The target was dihydroneopterin aldolase from Nostocales.

Target sequence: MLDFGIVSFLPNIIIFSNFTKEYLQETKSQPKVEINAELREMTEDFDFQLENYTIFHHGFTHNININVQYQYVKGIENGQYPDFLKLEQDIKQFLVNYPNETDFWEIINKELAKMLLVKYPQLSSITLKIHVQPDVKVTRPRSSTVTLTRYQQ

Starting binder sequence: MEELEQLLEELEEQREDLEALLELVDLVDQIRSRLERARESRSPAVSRRLTALYQRYSKFTDSVDVDELKEQIRQNRRAIRQVRRMIRASQ

Backbone model:
Amino acid sequence: MLDFGIVSFLPNIIIFSNFTKEYLQETKSQPKVEINAELREMTEDFDFQLENYTIFHHGFTHNININVQYQYVKGIENGQYPDFLKLEQDIKQFLVNYPNETDFWEIINKELAKMLLVKYPQLSSITLKIHVQPDVKVTRPRSSTVTLTRYQQ
Amino acid sequence: MEELEQLLEELEEQREDLEALLELVDLVDQIRSRLERARESRSPAVSRRLTALYQRYSKFTDSVDVDELKEQIRQNRRAIRQVRRMIRASQ
Repeated sequence: MLDFGIVSFLPNIIIFSNFTKEYLQETKSQPKVEINAELREMTEDFDFQLENYTIFHHGFTHNININVQYQYVKGIENGQYPDFLKLEQDIKQFLVNYPNETDFWEIINKELAKMLLVKYPQLSSITLKIHVQPDVKVTRPRSSTVTLTRYQQ
Repeated sequence: MEELEQLLEELEEQREDLEALLELVDLVDQIRSRLERARESRSPAVSRRLTALYQRYSKFTDSVDVDELKEQIRQNRRAIRQVRRMIRASQ
């Protein structure tokens, strides 16, 4: 018995009085299987709107709204979720720096969607809808909607 | 000798239980984080599914101090190694 000094450490090893055997049995495999199956099967998305953004294009200032919706790749982990405020900032920077003053709104929209999908590999798809408010040249509101899906890049 | 082997079995069972609890804690925390993101979205359908999942499983994790749990796992692993060494030394 003197060779079994480790027996004196049993109280120090079994420190889960906050974790009864009843609790531990409830944490066995069933909850984890159910949670993982739900998370793996879930199609998650996010939706936000950039409102009342002003942009110079076609020789004058336009007021636009942009609806942004995106889906995550399946199996996305907590650390991979993008900050939607950074996406908003990227959109603003892209539009401010857009070089071709003569491109139609749908071309601008398509290039914006491409940039975002390249920059954010954790997205499986993105849908952008640019709403252009009436102005002195075109008195009707108009919009462009683009959906890009990461498929065979 | 056989007392050491019985102790090892008990320590390994404890290890499995503690690690299972830590996995559940991590999964419930993942659900909570996804809920926080979903609430900022204009499309709340995913939020309702996540809320139901969280409500079902958060009861297992509400009282768990994660740092304490991790320390217990570390102590358990050290104890397992020590007992295995004692068993080998007694061959």

All structures and binding effects here were computed rather than measured, and may be mistaken.

The first mutant, R37K, ranked far worse than the starting design. R37, in the binder's first helix, had rested against target Y81, and with lysine there the model could not place the binder reliably. Lysine keeps the positive charge, so the loss suggested that arginine's reach or its flat guanidinium group mattered beside the aromatic ring.

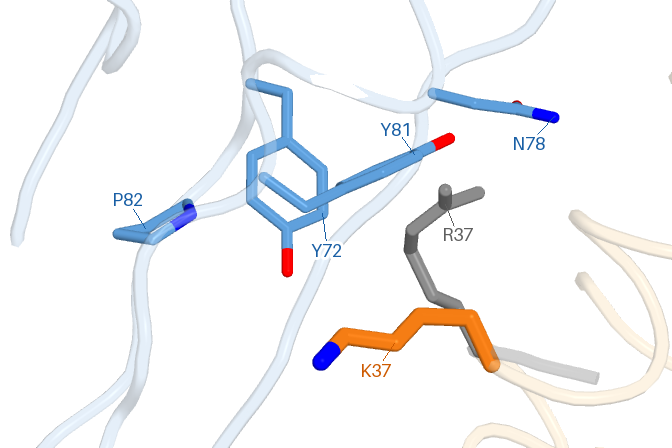
R37K near target N78 and Y81, with the old side chain in gray, the new one in orange and target residues in blue. Each close-up shows one of several predicted models, with close polar atoms joined by dashes; the text goes by what most predictions agree on, which may be fewer bonds.

E3M, L50I and Y57F together made binding much less likely, by the model, and left no dependable pose. In the binder's second helix, L50 had touched target M42, while Y57 had lain against target P31, E34 and I35 and hydrogen-bonded to E34. Binder E3 had no consistent partner. Removing the tyrosine hydroxyl was a plausible cause, but its effect could not be separated from the other substitutions.

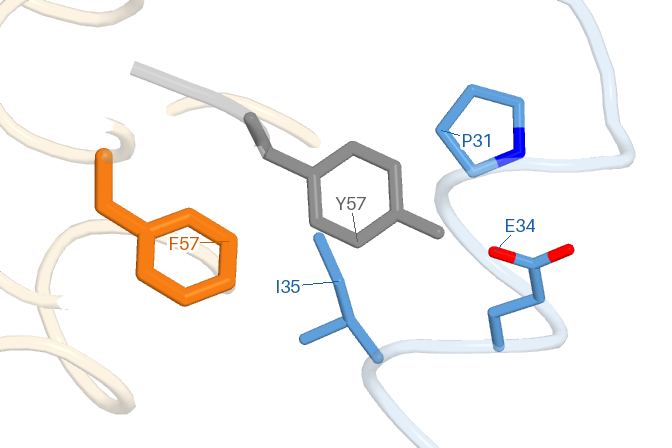
Y57F laid onto the earlier pose, beside target P31, E34 and I35.

With R49M and E68D, the modelled interaction became far weaker and the binder's position uncertain. Binder R49, in the second helix, had formed a salt bridge with target E38, which methionine cannot do. Binder E68, in the third helix, had only grazed target I15 and N18. The lost charge pair seemed the likelier explanation, though neither substitution was tested alone.

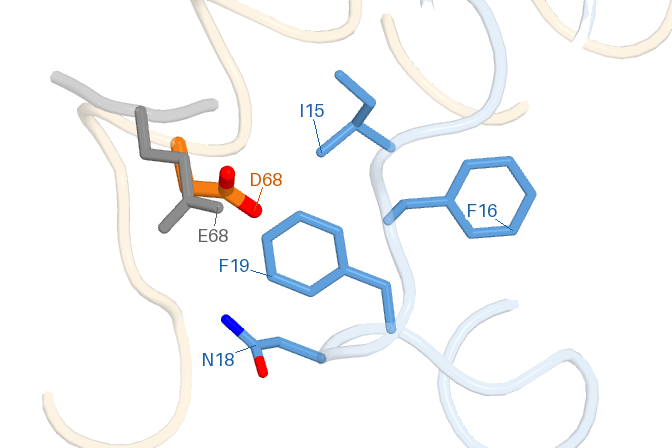
E68D laid onto the earlier pose, near target I15, F16, N18 and F19.

R42P ranked far worse, with no convincing placement on the target. From the loop after the binder's first helix, R42 had made a backbone-to-backbone hydrogen bond with target D47, lain along the strand from D47 to Q49, and hydrogen-bonded to Q49. Proline lacks both a backbone NH and a long polar side chain, and it restricts the loop's shape, so it probably disrupted this pairing.

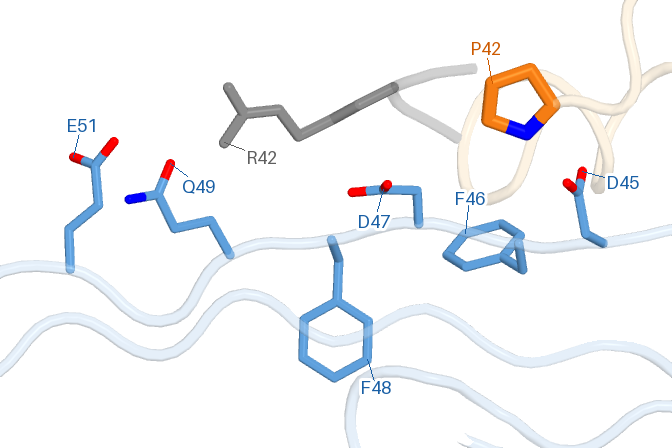
R42P laid onto the earlier pose, along the target strand from D45 to Q49.

The neighbouring substitution S43D also left the binder much less likely to bind, by the model. Binder S43 had sat against target D47, and the mutant settled into no clear pose. An aspartate there would bring negative charge toward a strand carrying both D45 and D47, making repulsion a reasonable inference.

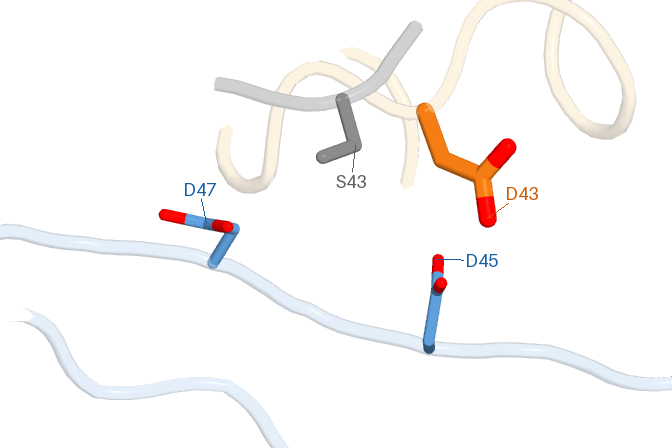
S43D laid onto the earlier pose, next to target D45 and D47.

Combining L24K, L27Q and E40D weakened the modelled interaction sharply, and no reliable complex emerged. All three lay in the binder's first helix: L24 had met target T27, L27 had met target K32, I35 and N36, and E40 had met target F46. Exchanging leucines for polar residues may have stripped away useful nonpolar surface, and aspartate shortened the reach toward F46, but the blame could not be divided.

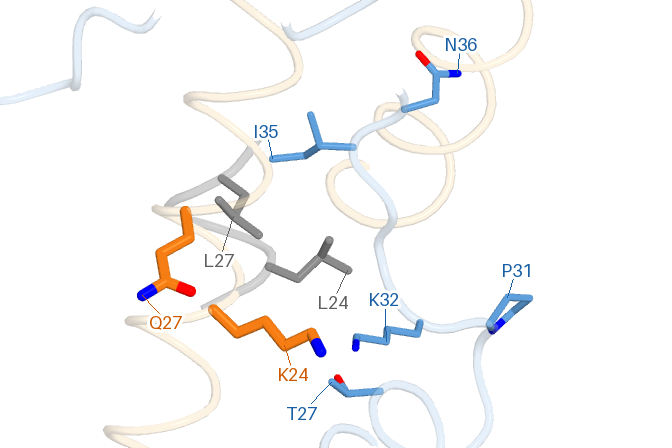
L24K and L27Q facing target T27, P31, K32, I35 and N36.

The mutant carrying L4Q and E40L ranked better and replaced the starting design as the running best. Binder L4 had only brushed target I6, and glutamine made no lasting contact. At binder position 40, leucine kept the contact with target F46 and added F84. Elsewhere, binder L53 reached target L39, while binder E23 left target K32. Removing a charge from beside the phenylalanines plausibly helped, although L4Q may have contributed.

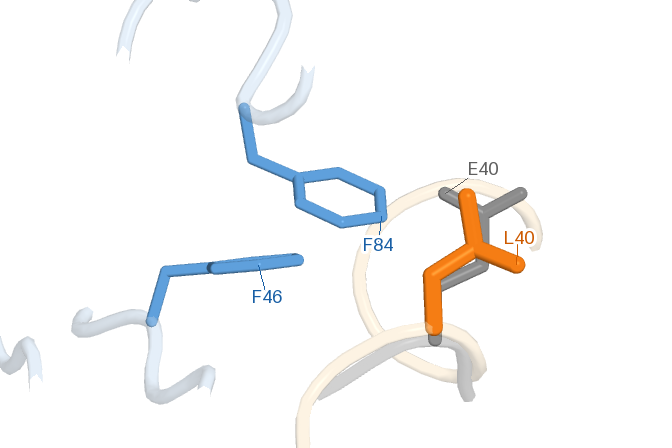
E40L beside target F46 and F84.

Against this new running best, L18T, Y57W and Q82W ranked far worse, and the pose could no longer be trusted. Binder L18, in the first helix, had touched target F19, and Q82, in the third, had skimmed target I13. Binder Y57 had lain on target P31 and I35 with its hydrogen bond to E34. Tryptophan might not have fitted that arrangement, and threonine offered F19 less nonpolar surface, but no single cause was established.

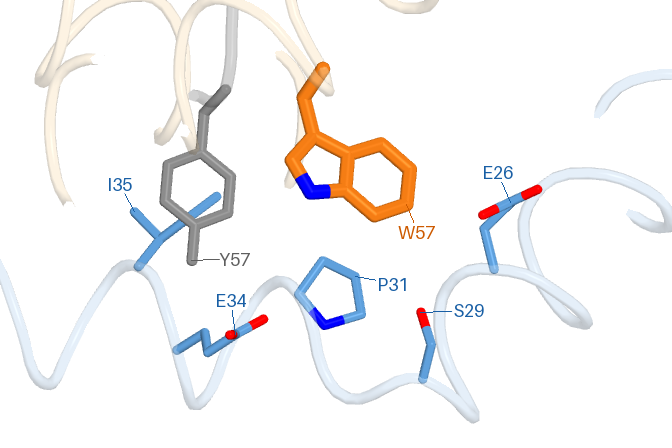
Y57W near target P31, E34 and I35.

L40Q strengthened the modelled interaction and became the running best. Like leucine, the binder's glutamine lay against target F46 and F84, so this site did not require a purely hydrophobic side chain. A neutral amide may suit a partly exposed aromatic surface. The contacts did not explain the gain, however, since binder R34 lost its hydrogen bonds to target I76 and Y81, along with its packing against Y81.

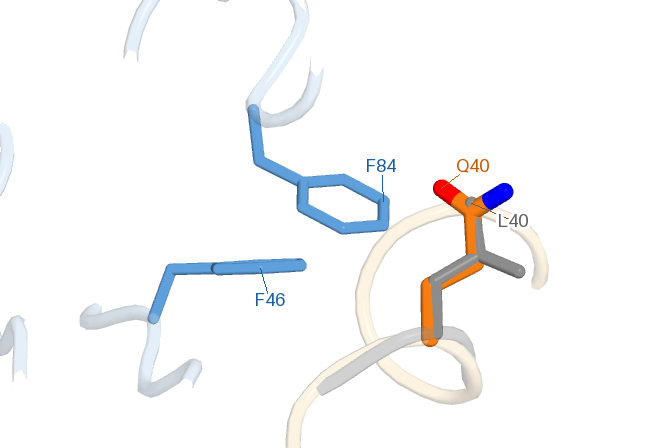
L40Q against target F46 and F84.

R34V made the binder far less likely to bind, by the model, which found no secure position for it. In the running best, this first-helix arginine had touched target L39 and formed a salt bridge with target E44. Valine is short and uncharged, and its β-branching suits helices less well. The result pointed to a need for a long, positive side chain here.

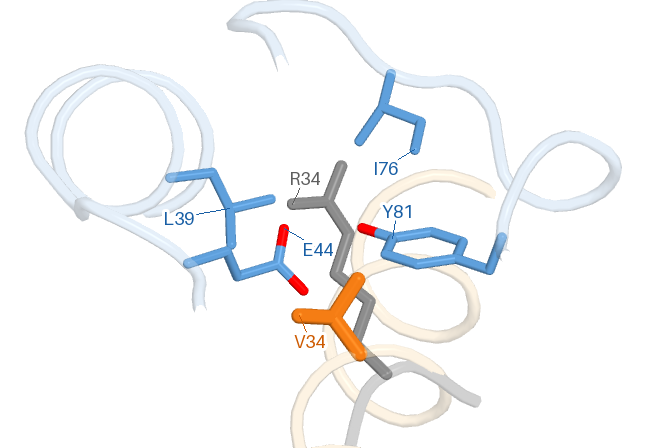
R34V laid onto the earlier pose, among target L39, E44, I76 and Y81.

D17W, V46T and L53I together ranked better and were carried forward as the running best. In the binder's first helix, D17 had touched target L24 and formed a salt bridge with target K28. Tryptophan gave up that bridge and spread across target F16, K21, L24 and Q25. In the second helix, V46 had rested on target E44, whereas threonine met target M42 and hydrogen-bonded to D45, including its backbone. Binder I53 kept the leucine's contact with target E38 and exchanged L39 for I35.

The pose also shifted. Binder L21 moved from target Y23 to F16, binder L24 left target T27 and P31, and binder E23 and R34 gained hydrogen bonds to target S29 and Y81, respectively. The broad indole surface and the new hydroxyl were both credible contributors, but the gain belonged to the set.

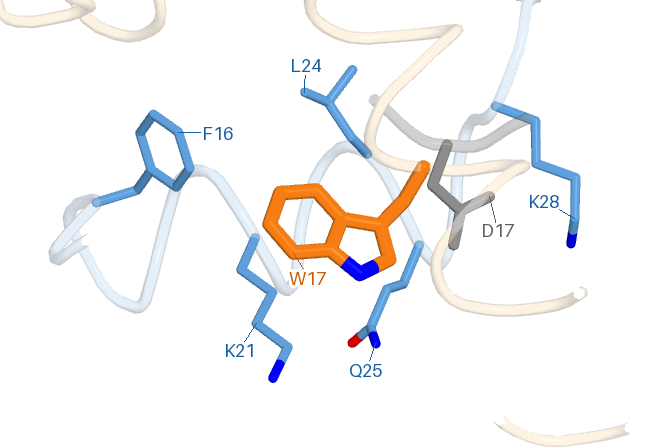
D17W among target F16, K21, L24, Q25 and K28.

The modelled interaction grew much weaker with L7M, E23D and S41Q, leaving no well-defined complex. Binder L7, early in the first helix, had lain against target I6 and L10, and binder E23 had hydrogen-bonded to target S29. In the binder's loop, S41 had touched target F46 and bonded to the backbone of D47. Aspartate may have fallen short of S29, or glutamine may have crowded the strand; the combination could not distinguish these from an effect of methionine.

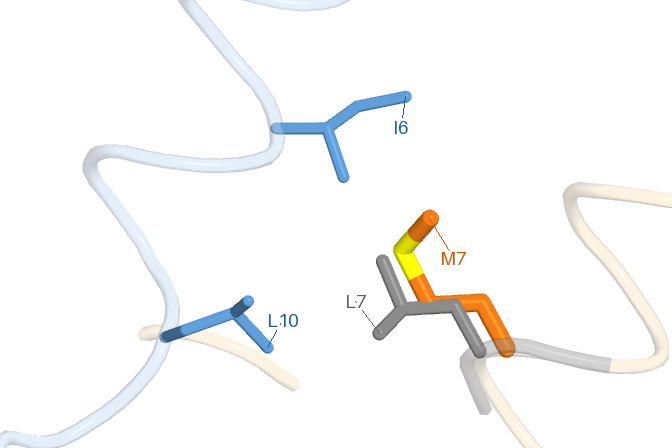
L7M laid onto the earlier pose, beside target I6 and L10.

The double mutant E23K and R34K ranked worse than the running best. Binder K34 preserved arginine's salt bridge with target E44, its hydrogen bonds to Y81 and the I76 backbone, and its packing on Y81. Binder K23, by contrast, lost the bond to target S29 and sat close to the like-charged target K32. Binder contacts with target Q25, K28 and N78 also disappeared. Repulsion at position 23 was the more apparent problem, though this did not prove R34K harmless.

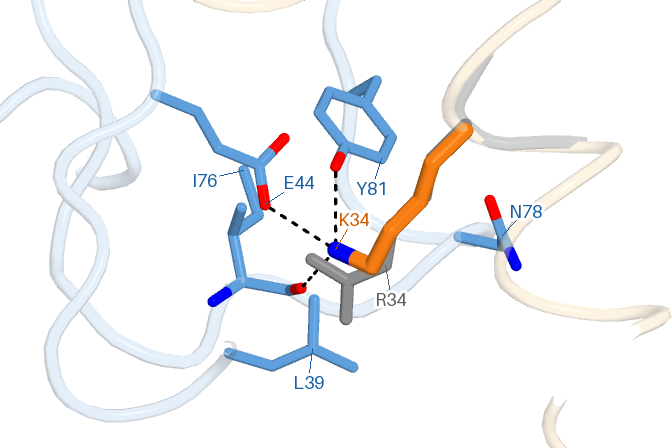
R34K among target L39, E44, I76, N78 and Y81.

Q72T left the design less likely to bind, by the model. Q72, in the binder's third helix, had hydrogen-bonded to the backbone of target N12. The shorter threonine touched target N12, I13 and F16 without making that bond. Binder W17 lost target F16 and Q25 and met S17 instead, as did binder Q14, while binder L7 slid from target I6 to V7. The new packing apparently did not make up for the lost bond and the rearrangement.

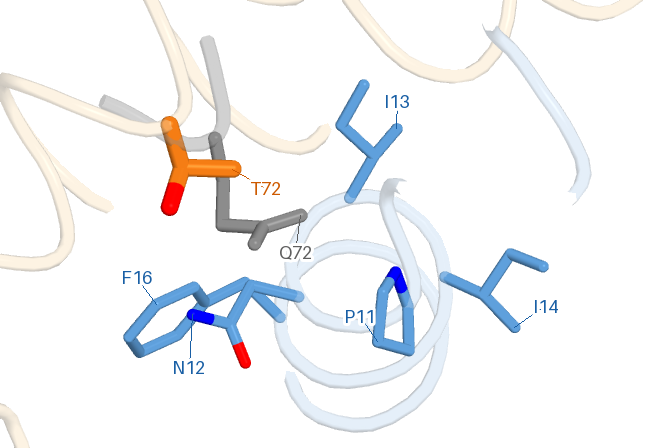
Q72T beside the target stretch from P11 to F16.

E68M gave a weaker modelled interaction. Neither glutamate nor methionine at this third-helix position made a consistent contact with the target, so local contacts offered no explanation. Farther away, binder E23 lost its hydrogen bond to target S29 and binder R49 its salt bridge with target E38, suggesting an indirect effect.

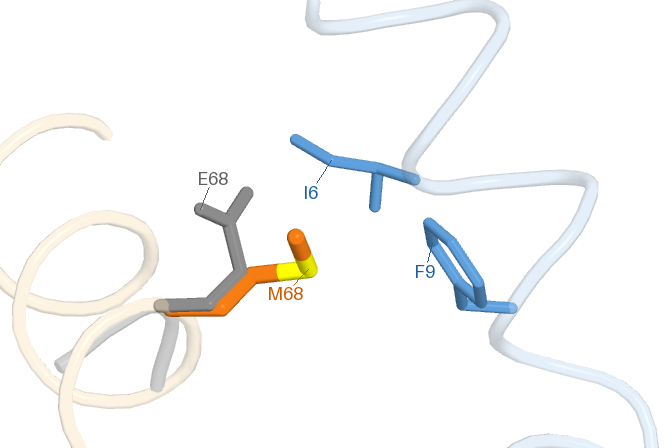
E68M, with the old binder laid onto the new pose and target I6 and F9 drawn.

Pairing S41F with N76E ranked far worse and left the binder's placement unresolved. Binder S41 had fitted against target F46 while bonding to the D47 backbone, whereas binder N76, in the third helix, had hardly reached target P11. A phenyl ring might have overfilled the space beside the strand. This agreed with the earlier mutant containing S41Q, although both carried other substitutions.

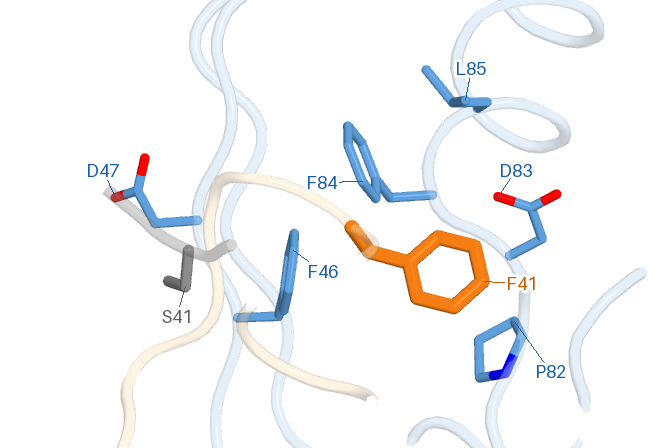
S41F laid onto the earlier pose, near target F46, D47 and F84.

Q40E, which restored the starting residue, ranked worse. The binder's glutamate still lay against target F46 and F84, and binder L11 gained target L10, but binder L7, S33 and A79 lost their respective contacts with target I6, N78 and F9. Because glutamate and glutamine are nearly the same size, charge was the likely difference. That reading also fitted the earlier improvement when leucine replaced glutamate.

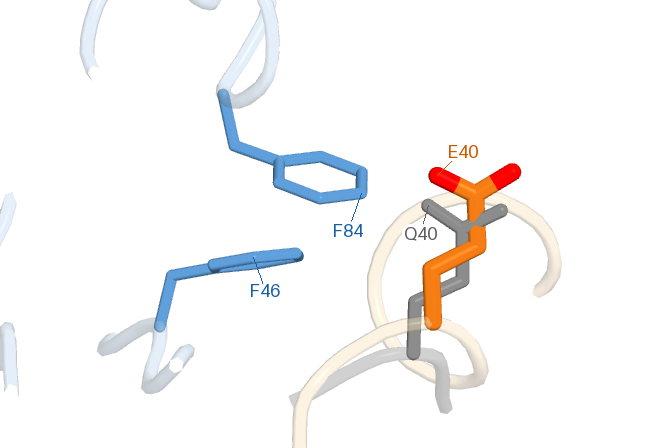
Q40E beside target F46 and F84.

With L21F, F60I and Q75K, the model judged binding less likely. Binder L21 had nestled against target F16, T20 and L24, but phenylalanine only grazed T20. Binder F60, in the second helix, had contacted target F19, T20 and Y23, and isoleucine kept no stable contact. Binder Q75 had rested on target P11, while lysine merely brushed N12. Hydrogen bonds to target N12, S29 and N78 were lost too. Shape appeared to matter beyond hydrophobicity, though the individual effects were unknown.

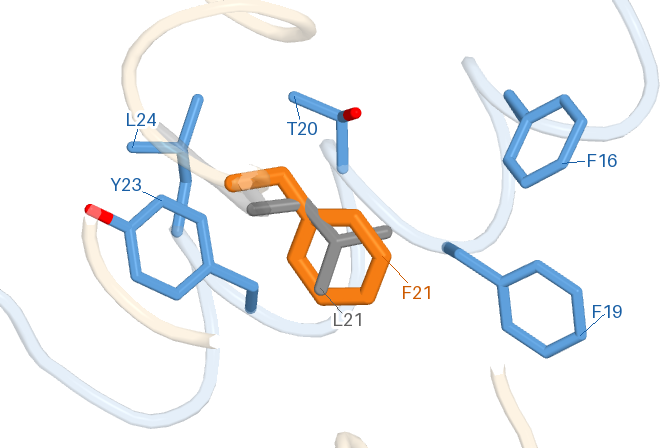
L21F near target F16, F19, T20, Y23 and L24.

The best design overall was the mutant that introduced D17W, V46T and L53I. It also carried L4Q and E40Q relative to the start, ranked far better than the starting design, and had a confidently predicted interface.

Final binder sequence: MEEQEQLLEELEEQREWLEALLELVDLVDQIRSRLERARQSRSPATSRRLTAIYQRYSKFTDSVDVDELKEQIRQNRRAIRQVRRMIRASQ

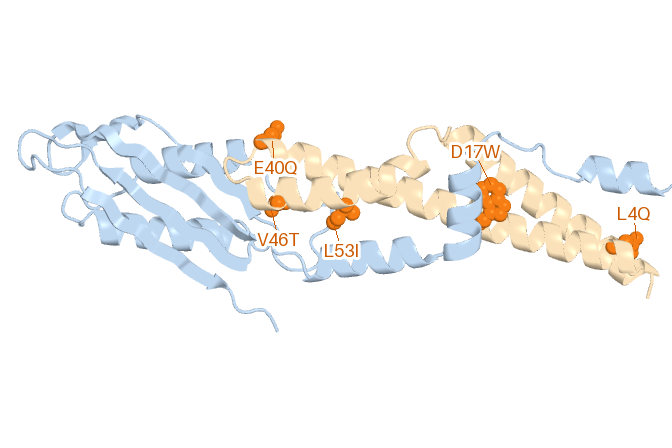
The final complex, with the target in pale blue, the binder in pale orange and side chains that differ from the start as orange spheres.

For this target, the predictions favored a binder that combined well-fitted nonpolar packing with specific polar anchors. Binder W17, L21 and F60 covered the target's hydrophobic stretch from F16 to L24. Binder L27, I31, I53 and Y57 gathered around target I35, with the tyrosine also hydrogen-bonding to target E34. Binder R49 and R56 paired with target E38, and binder T46 supplied hydrogen bonds to target D45. Support for these residues came from contacts and combined substitutions, so their individual value remained uncertain.

Single substitutions gave firmer guidance. The predictions favored a long, positive side chain at binder position 34, toward target E44, and arginine specifically at 37, beside target Y81. At binder position 40 they favored an uncharged residue against target F46 and F84, with glutamine the best of those tried. They also favored keeping binder R42 paired with the target strand at D47, and binder Q72 within reach of the target N12 backbone.

The binder changes to avoid, by the model, were proline at 42, negative charge at 40 or 43, valine at 34, lysine at 37 and threonine at 72. More tentatively, it disfavored bulk at 41 and positive charge at 23, near target K32. Even binder E68, which had no steady contact with the target, was better left in place than changed to methionine.